# A nanobody against gamma-glutamylcyclotransferase

The target is gamma-glutamylcyclotransferase from Oceanidesulfovibrio, possibly just one domain of it. The site combines a helical stretch with neighbouring loops and offers both hydrophobic and charged side chains. The binder is a 116-residue nanobody, numbered sequentially rather than by an antibody scheme. All structures and outcomes here are computed predictions, not measurements.

Target sequence: MSHHPSSNESALRVFVYGTLKHGYGNHFRLCLEYLQRIPGLVRGRVVDRPEGFPTLFVPMTDILAAGTPDMHADCRLTDTPAFQEVPAGNPADVHCPPPPAPWRYVAGEIYTFGDGTRRLRELDMLEDFIPNEPSMYCRVVLRVHTSQGTLPCWAYISPHSARFEAEHAGSP

Starting nanobody: QVQLQESGGGLVQAGGSLRLSCVASGRGVSKYIYVWFRQAPGKERKFVAAIGRGTTIYAESVKGRFTISRDNAKNTVHLQMNSLKPEDTAVYYCHSILPPSGVEYWGKGTQVTVSS

Here is the predicted structure of the unmutated complex.
């Protein structure tokens, strides 16, 4: 189903693992209008922040790219051929082994937006991400596992995944 | 815990200008995103413009005519509205959102009327 009869704008995929609330107000319900929403899994750990909101830590090797000031380029980045690799297994399969400690599979959803550059700008504002500045979250590309393979998606995660990984090596 | 007070609305002829202000009071008001919405009679509330820490966003219908800005020293957000058209007639609401929590507050609105 198309939201634009003659769309020529880049699509945007974002993995959401915490509460993406209607509580961003009615105005951002319109900003979060999406073309598709499907389940997905990433390797990581979700930890509650002292402020009471969850944040995601991921293995450093799972980060394919980081967000930049160039939103047009960032929207197209997930179409990079190298990011389109076919997964070796299905993490939802009961026979698929769990990730090595401290990691687990984290469930979330992939949102696809039709007006990708505008949506990315809106999401960066909502998540308070500014490239090259200290931020509560950083924006990265992750391979997200779905029932039909992997999709490269942007995600807002902790800027401290390297520290988390070092501090929790081998912990369940 | 955030209160928002809009001002600057009124009656203006098409082609004219108005400057809306939203004064925010409460703890941590400098950390919030601020948004202007408008609501014409009988219509749903529509996005106009937003300002965050380093980014501004505008609805297509107001790009080039409206400018959102903030003065953190005064905890005030402005909407400069130029080249006003009758279709800009609406109640304009100031809205605040604390990222990433989504805690939000609304002002009571200010009327803008653009006569042809």
């Amino acid at each position: 189903m198309s939201h634009h009869p003659s769309s020529n704008e880049s699509a945007l995929r974002v993995f959401v693992y915490g509460t993406l609330k209607h509580g961003y107000g009615n105005h951002f319900r319109l900003c979060l209008e999406y073309l598709q929403r499907i389940p997905g899994l990433v390797r990581g750990r979700v930890v509650d922040r002292p402020e009471g909101f969850p944040t995601l830590f991921v293995p450093m090797t799972d980060i394919l790219a980081a967000g930049t000031p160039d939103m047009h380029a960032d929207c197209r980045l997930t179409d990079t051929p190298a990011f389109q690799e076919v997964p070796a297994g299905n993490p939802a399969d009961v026979h698929c082994p769990p990730p090595p400690a401290p990691w687990r599979y984290v469930a979330g959803e992939i949102y696809t937006f039709g007006d990708g550059t505008r949506r990315l700008r809106e999401l960066d504002m909502l998540e308070d991400f500014i490239p090259n500045e200290p931020s509560m979250y950083c924006r990265v590309v992750l391979r997200v596992h779905t029932s039909q393979g992997t999709l490269p998606c942007w995600a807002y995660i902790s800027p401290h995944s390297a520290r988390f990984e070092a501090e929790h090596a081998g912990s369940p | 815990q955030v209160q928002l007070q809009e001002s600057g609305g009124g009656l203006v002829q098409a082609g004219g200008s108005l400057r809306l202000s939203c004064v925010a009071s409460g703890r941590g008001v400098s950390k919030y995103i601020y948004v202007w919405f408008r609501q014409a009679p009988g219509k749903e509330r529509k996005f106009v413009a937003a300002i965050g820490r380093g980014t501004t966003i505008y609805a297509e219908s107001v790009k080039g005519r409206f400018t959102i800005s903030r003065d953190n020293a005064k905890n005030t957000v402005h909407l400069q509205m130029n080249s006003l058209k009758p279709e800009d007639t609406a109640v304009y609401y100031c809205h605040s959102i604390l990222p990433p929590s989504g805690v939000e507050y609304w002002g009571k609105g200010t009327q803008v009327t653009v006569s042809s």

At the outset, the binder's CDR2 loop lies along the target's Arg121, Glu122 and Met125, while CDR3 reaches the target's Tyr24, His27, Phe53 and Tyr137. Each step mutates the best design so far, called the parent. Mutations are always in the binder.

## CDR2 and CDR3 around the target helix

Step 1 makes Gly52Tyr and Gly102Tyr. The first glycine only grazes the target's Met125, the second its Gly23 and Tyr24. The variant is predicted to bind more avidly and becomes the parent. In a shifted pose, Tyr52 rests against the target's Met125 and Asp128, hydrogen-bonding to the latter. Tyr102 contacts the target's Leu20, Gly23, Tyr24 and Leu126 and hydrogen-bonds to Glu127. Tyrosine's ring and hydroxyl plausibly suit a surface mixing greasy and acidic groups, though the credit cannot be divided.

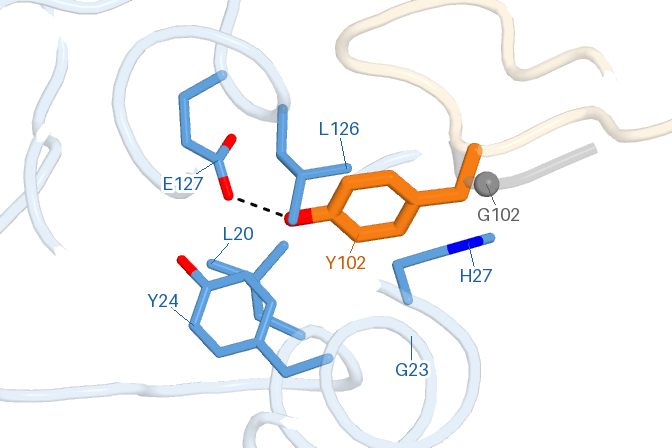
Gly102Tyr, with the old residue gray, the new one orange, and target residues including Tyr24, Leu126 and Glu127 blue. Here and below, any dashes link polar atoms that lie close in one sampled model; the text counts only contacts that most of the models share.

Step 2 combines His95Asp and Ser101Thr. His95 brushes the target's His27, and Ser101 lies against the target's Phe53. After these mutations, the binder is predicted to bind far more loosely, and the parent stays. No reliable pose emerges. A poorly accommodated charge at 95 or the extra methyl at 101 could be responsible.

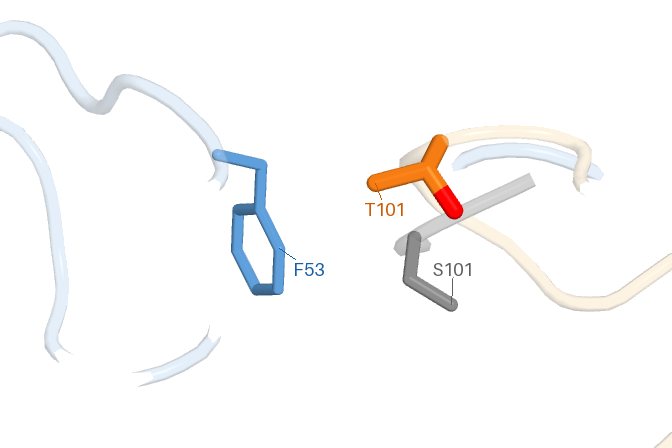
Ser101Thr laid onto the parent's pose, beside the target's Phe53.

Step 3 makes Ile33Thr and Tyr58Ser. Ile33, in CDR1, sits against the target's Met125 and Leu126, while Tyr58 just reaches its Arg118. The prediction is a large regression from the parent, with no dependable placement of the binder. Putting a smaller, polar residue against hydrophobic neighbours at 33 is a plausible cause, but Tyr58 may matter too.

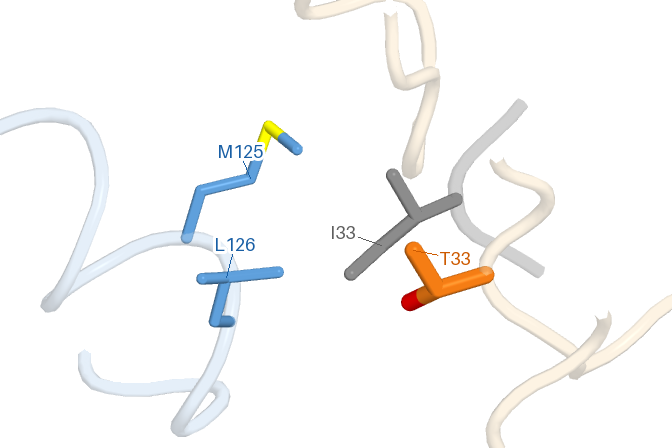
Ile33Thr near the target's Met125 and Leu126.

Step 4 pairs Tyr52Gly with Pro100Arg. Tyr52 holds the target's Met125 and Asp128, and Pro100 contacts its Phe53, Glu127, Met136 and Tyr137. The pair leaves the modelled complex about as stable as before, and the parent is kept. Gly52 retains only a glancing contact with Met125. Arg100 gives up Met136 but forms a salt bridge with Asp128 and a backbone-to-backbone hydrogen bond with the target's Leu126. A gain at 100 may be cancelling a loss at 52.

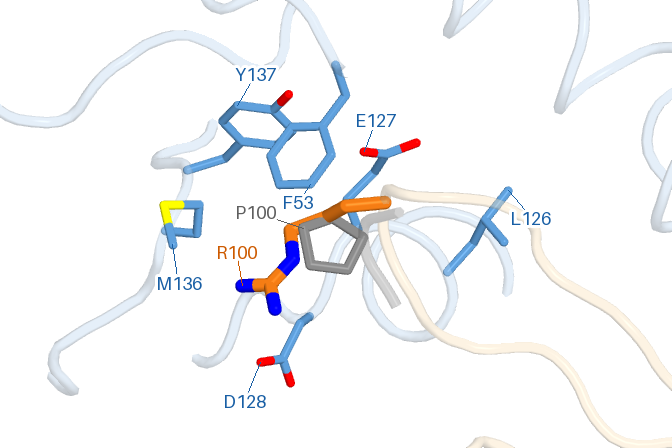
Pro100Arg with the target's Phe53, Leu126, Glu127, Asp128 and Tyr137.

## The tyrosines at 52 and 102

Step 5 makes Tyr52Arg and Tyr102Phe, removing the hydroxyls from the residues that hydrogen-bond to the target's Asp128 and Glu127. Predicted binding deteriorates sharply, and the pair is dropped. The binder has no trustworthy pose. Arginine may fit poorly over the target's Met125, and phenylalanine has no side-chain donor for Glu127, but the effects cannot be separated.

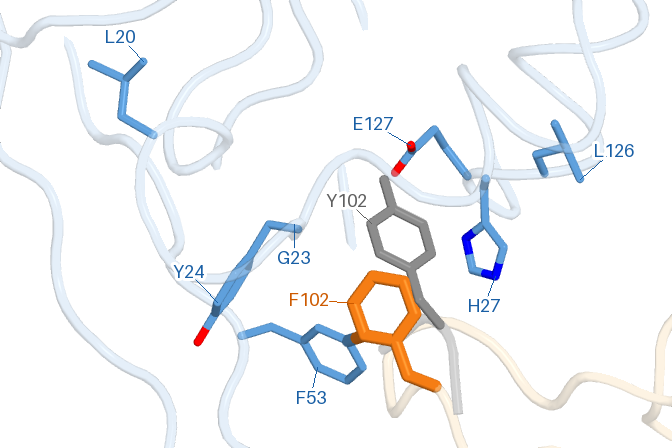
Tyr102Phe among the target's Tyr24, His27, Leu126 and Glu127.

Step 6 tries Tyr52Leu alone, again replacing the ring that lies on the target's Met125 and bonds to Asp128. This variant is predicted to bind far less avidly than the parent, and its position is unresolved. Leucine cannot supply the hydrogen bond, but neither could glycine, which allowed a pose in other backgrounds. Leucine's branched shape may also fit badly.

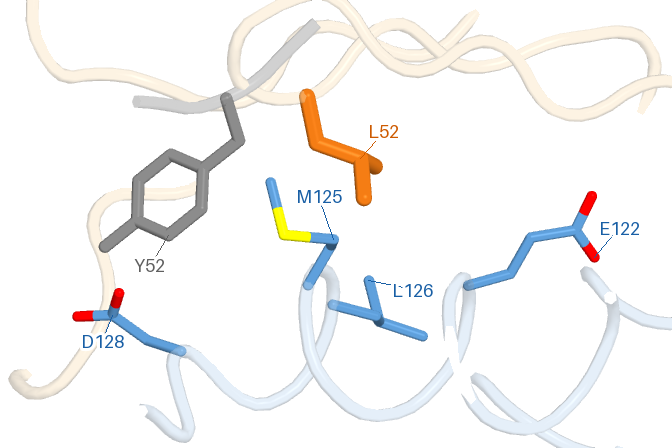
Tyr52Leu near the target's Met125 and Asp128.

Step 7 makes Tyr102Trp, changing the residue that contacts the target's Leu20, Gly23, Tyr24, Leu126 and Glu127. Afterwards the binder is expected to hold much more loosely, so Tyr102 stays. No convincing complex forms. Aromatic character is apparently not enough, and the larger indole may be too bulky for this spot.

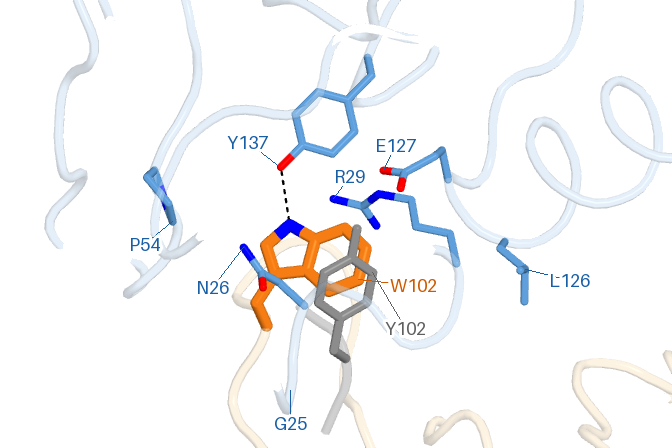
Tyr102Trp with target residues including Asn26, Arg29, Leu126 and Glu127.

## The acidic patch and its edges

Step 8 makes Pro100Lys, at the proline touching the target's Phe53, Glu127, Met136 and Tyr137. It is a predicted improvement and becomes the parent. Lys100 keeps those contacts except Met136, forms a salt bridge with the target's Asp128, and bonds backbone-to-backbone with Leu126. The binder's Pro99 loses its contacts with Leu126 and Asp128. Lysine probably helps by bringing positive charge to an acidic patch, along with the backbone NH that proline lacks. Arginine made the same bonds, which supports the idea of a trade-off in step 4.

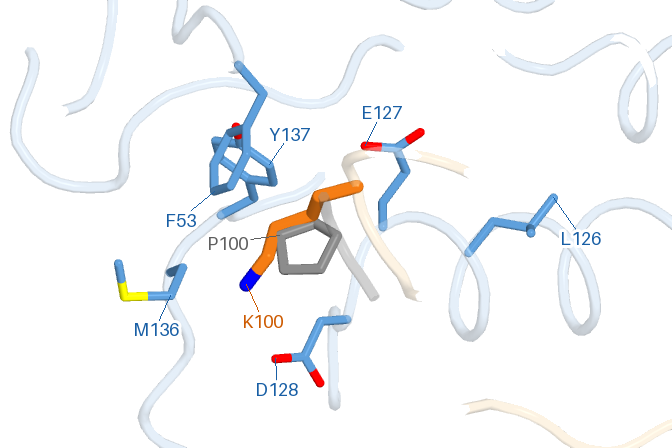
Pro100Lys with the target's Phe53, Leu126, Glu127, Asp128 and Tyr137.

Step 9 combines Arg53His and Thr55Leu. The binder's Arg53 forms a salt bridge with the target's Asp128 and leans on Ile130, while Thr55 contacts the target's Arg121 and Met125. The pair greatly destabilizes the predicted complex and is discarded. With no credible pose to inspect, one suspect is histidine, which is shorter than arginine and mostly uncharged.

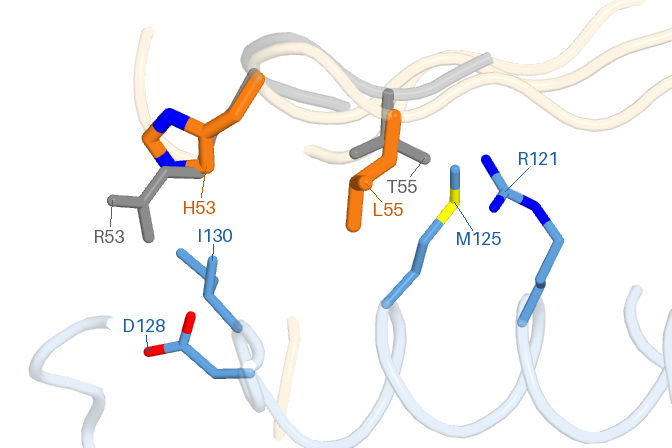
Thr55Leu and Arg53His near the target's Arg121, Met125, Asp128 and Ile130.

Step 10 pairs Thr55Leu with Glu104Ser. Thr55 has the same partners as before, and Glu104 skims the target's Asn26 and His27. Predicted binding improves, giving a new parent. Leu55 keeps Arg121 and Met125, and Ser104 just grazes His27. The binder's Tyr52 gains the target's Ile130, while Tyr102 loses Leu20. Leucine may cover the methionine better, or shedding a negative charge may help. Since leucine is tolerated here, Arg53His looks the likelier culprit in step 9.

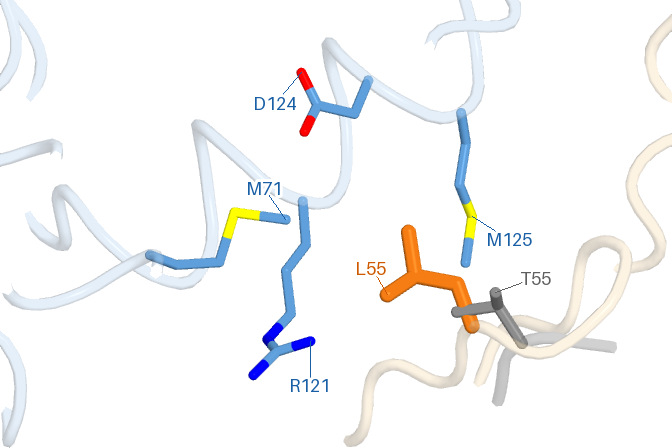
Thr55Leu with the target's Met71, Arg121, Asp124 and Met125.

Step 11 makes Gly54Ser and Thr56Ile. Gly54 has no consistent contact, and Thr56 lightly touches the target's Arg121 and Met125. The variant is predicted to bind more avidly and takes over as parent. Ser54 hydrogen-bonds to the target's Glu133, Ile56 remains peripheral, and the binder's Leu55 now reaches the target's Asp124. The new hydrogen bond is the most visible explanation, although neither mutation is tested alone.

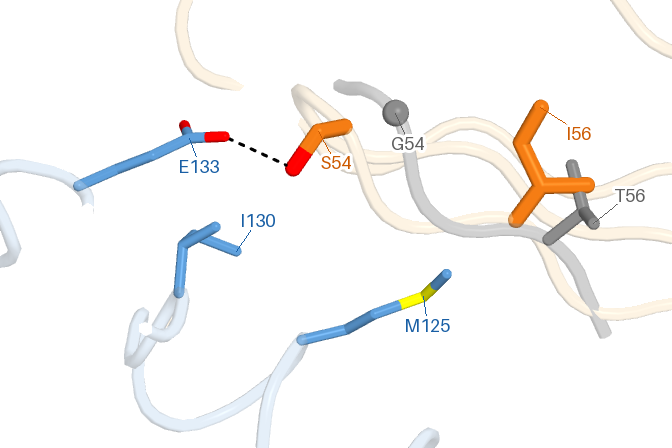
Thr56Ile and Gly54Ser with the target's Met125, Ile130 and Glu133.

## Around the target's Phe28 and Glu133

Step 12 makes Val35Phe, at a CDR1 residue resting against the target's Phe28. After this mutation, the binder is predicted to bind more loosely, and valine is retained. Phe35 finds no consistent partner, and the binder's framework Phe47 also loses Phe28. The larger ring seems to disrupt a snug hydrophobic cluster.

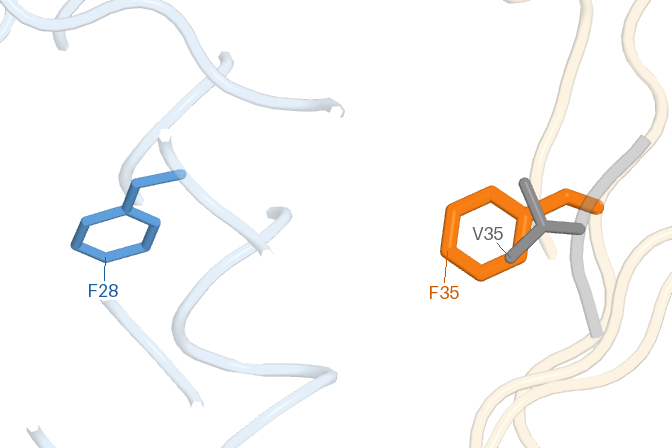
Val35Phe beside the target's Phe28.

Step 13 combines Ser54Asn and Lys100His. Ser54 bonds to the target's Glu133. Lys100 lies against the target's Phe53 and Tyr137, bonds to Leu126's backbone, and in this parent forms its salt bridge with Glu127. The prediction is a large regression, so the parent stands. Asn54 loses the hydrogen bond, and His100 trades the salt bridge for hydrogen bonds to Glu127 while adding contacts with Asp128 and Met136. The binder's Tyr102 regains contacts, but Tyr52 and Leu55 lose some. The added contacts apparently cannot make up for the lost charge or serine bond.

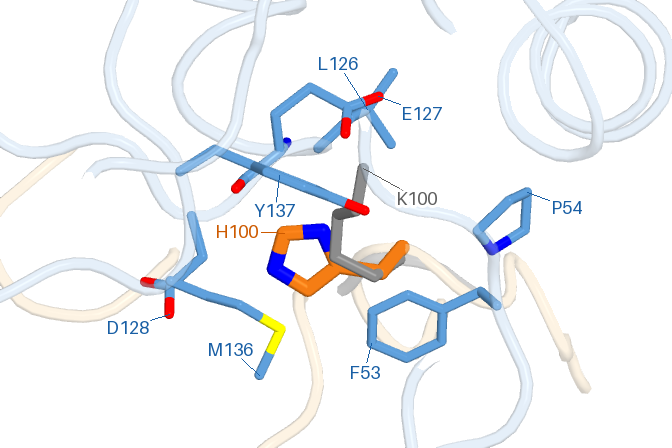
Lys100His with the target's Phe53, Glu127, Asp128, Met136 and Tyr137.

Step 14 makes Ala50Asn, where the alanine nestles against the target's Phe28 and Met125. The mutation strongly destabilizes the modelled complex and is not kept. The binder cannot be placed with confidence. A larger, polar amide probably has neither room nor hydrogen-bond partners between these hydrophobic residues.

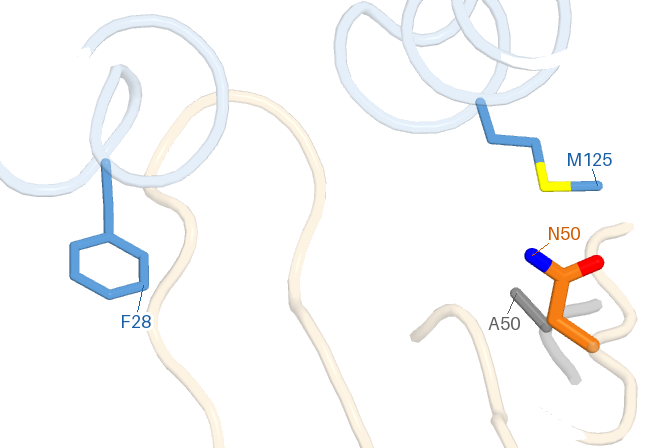
Ala50Asn near the target's Phe28 and Met125.

## The CDR2 turn and the CDR3 flank

Step 15 makes Tyr52Ser and Ile56Thr. Tyr52 spans the target's Met125, Asp128 and Ile130 and bonds to Asp128, while Ile56 only brushes Arg121 and Met125. Predicted binding deteriorates greatly, and the parent is unchanged. Ser52 keeps only Met125. The binder's Arg53 and Ser54 both lose their bonds to the target's Glu133, and Arg53 also releases Pro134. Thr56 gains a backbone hydrogen bond to Arg121, and a few contacts appear elsewhere. The tyrosine may brace this whole turn, though the change at 56 could contribute.

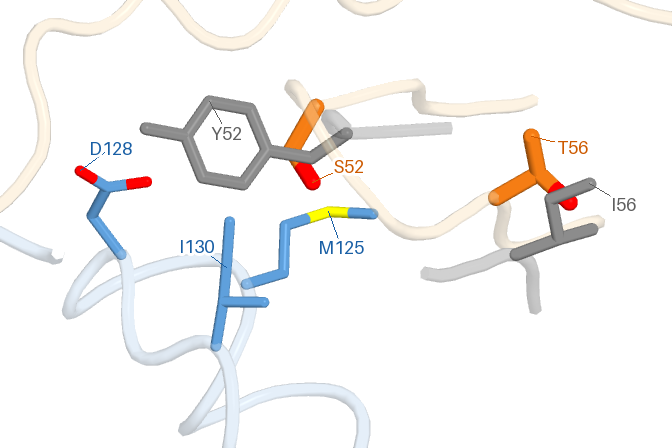
Tyr52Ser and Ile56Thr with the target's Met125, Asp128 and Ile130.

Step 16 pairs Leu55Thr with Ser101Thr. Leu55 now contacts the target's Asp124, Met125 and Ile130, and Ser101 grazes its Tyr24 and His27. The variant is expected to bind less avidly and is set aside. Thr55 keeps only Met125, and the binder's Tyr52 loses Ile130. Thr101 meets the target's Phe53, and the binder's Tyr102 gains contacts. Reduced coverage at 55 may outweigh those gains. A pose survives with Thr101, which tentatively points to His95Asp in step 2.

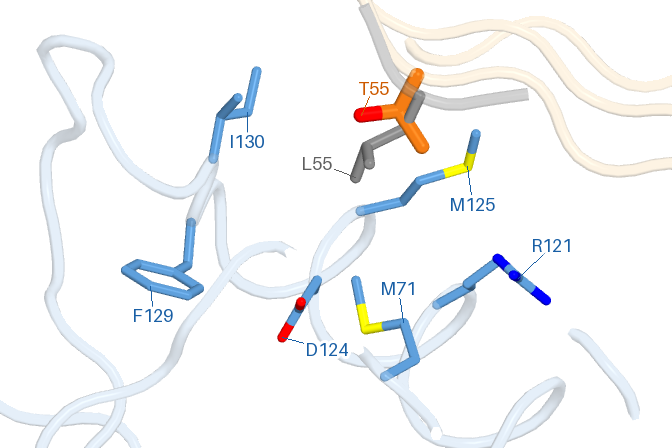
Leu55Thr with the target's Asp124, Met125 and Ile130.

Step 17 makes Arg53Ser and Ser101Asp. The binder's Arg53 forms salt bridges with the target's Asp128 and Glu133, contacts Ile130 and bonds to Pro134's backbone, whereas Ser101 is only lightly engaged with the target's Tyr24 and His27. The binder is then expected to bind far more loosely, and the parent remains. No reliable pose results. Both mutations make the binder more negative, which probably suits this acidic site poorly.

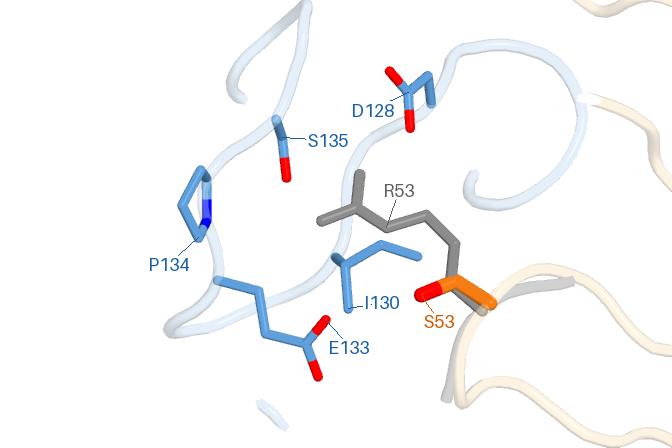
Arg53Ser laid onto the parent's pose, near the target's Asp128, Ile130, Glu133 and Pro134.

Step 18 combines Ile56Ala and Tyr102Ser. Ile56 skims the target's Arg121 and Met125, and Tyr102's only steady partner in this parent is the target's Tyr24. This is a predicted regression and is not adopted. Ala56 stays peripheral, Ser102 contacts the target's Gly23 instead, and the binder's Leu55 loses Asp124. The missing ring, or weaker support for Leu55, could explain it.

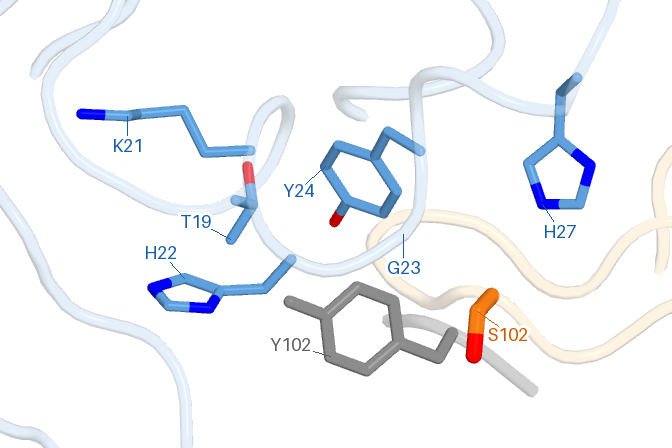
Tyr102Ser with target residues including Gly23, Tyr24 and His27.

## What this target wants

The best design is the one from step 11, carrying Gly52Tyr, Gly54Ser, Thr55Leu, Thr56Ile, Pro100Lys, Gly102Tyr and Glu104Ser. It is predicted to bind far better than the starting nanobody, although its modelled interface is only moderately confident.

Final nanobody: QVQLQESGGGLVQAGGSLRLSCVASGRGVSKYIYVWFRQAPGKERKFVAAIYRSLIIYAESVKGRFTISRDNAKNTVHLQMNSLKPEDTAVYYCHSILPKSYVSYWGKGTQVTVSS

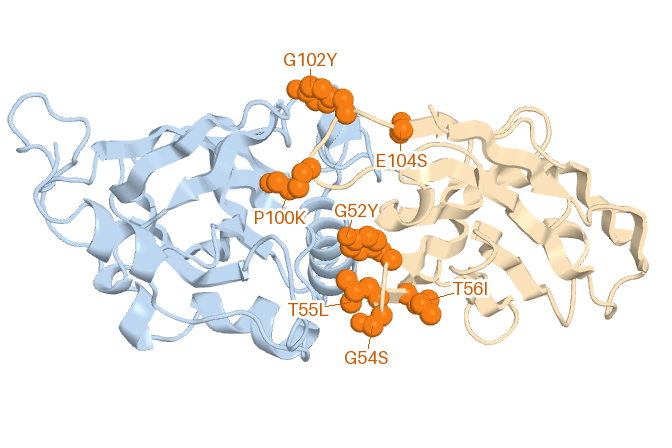
The whole final complex, with the target pale blue, the binder pale orange, and side chains that differ from the start as orange spheres.

The predictions favor close hydrophobic cover for the target's Met125 and Phe28. The binder's Ile33, Leu55 and Ile57 meet the methionine, Val35, Phe47 and Ile97 meet the phenylalanine, and the small Ala50 touches both.

For the target's acidic Glu127, Asp128 and Glu133, they favor long cations and hydroxyl donors: the binder's Lys100, Arg53, Tyr52 and Ser54. They also prefer tyrosine at binder position 102, against the target's Tyr24. Single mutations support the choices at 35, 50, 52, 100 and 102, while the rest lean on paired changes or contacts alone.

The predictions argue against bulk at binder position 35, a larger polar residue at 50, leucine at 52 and tryptophan at 102. Less certainly, they disfavor giving up the positive charge at 53 or 100, or adding acidic residues to CDR3.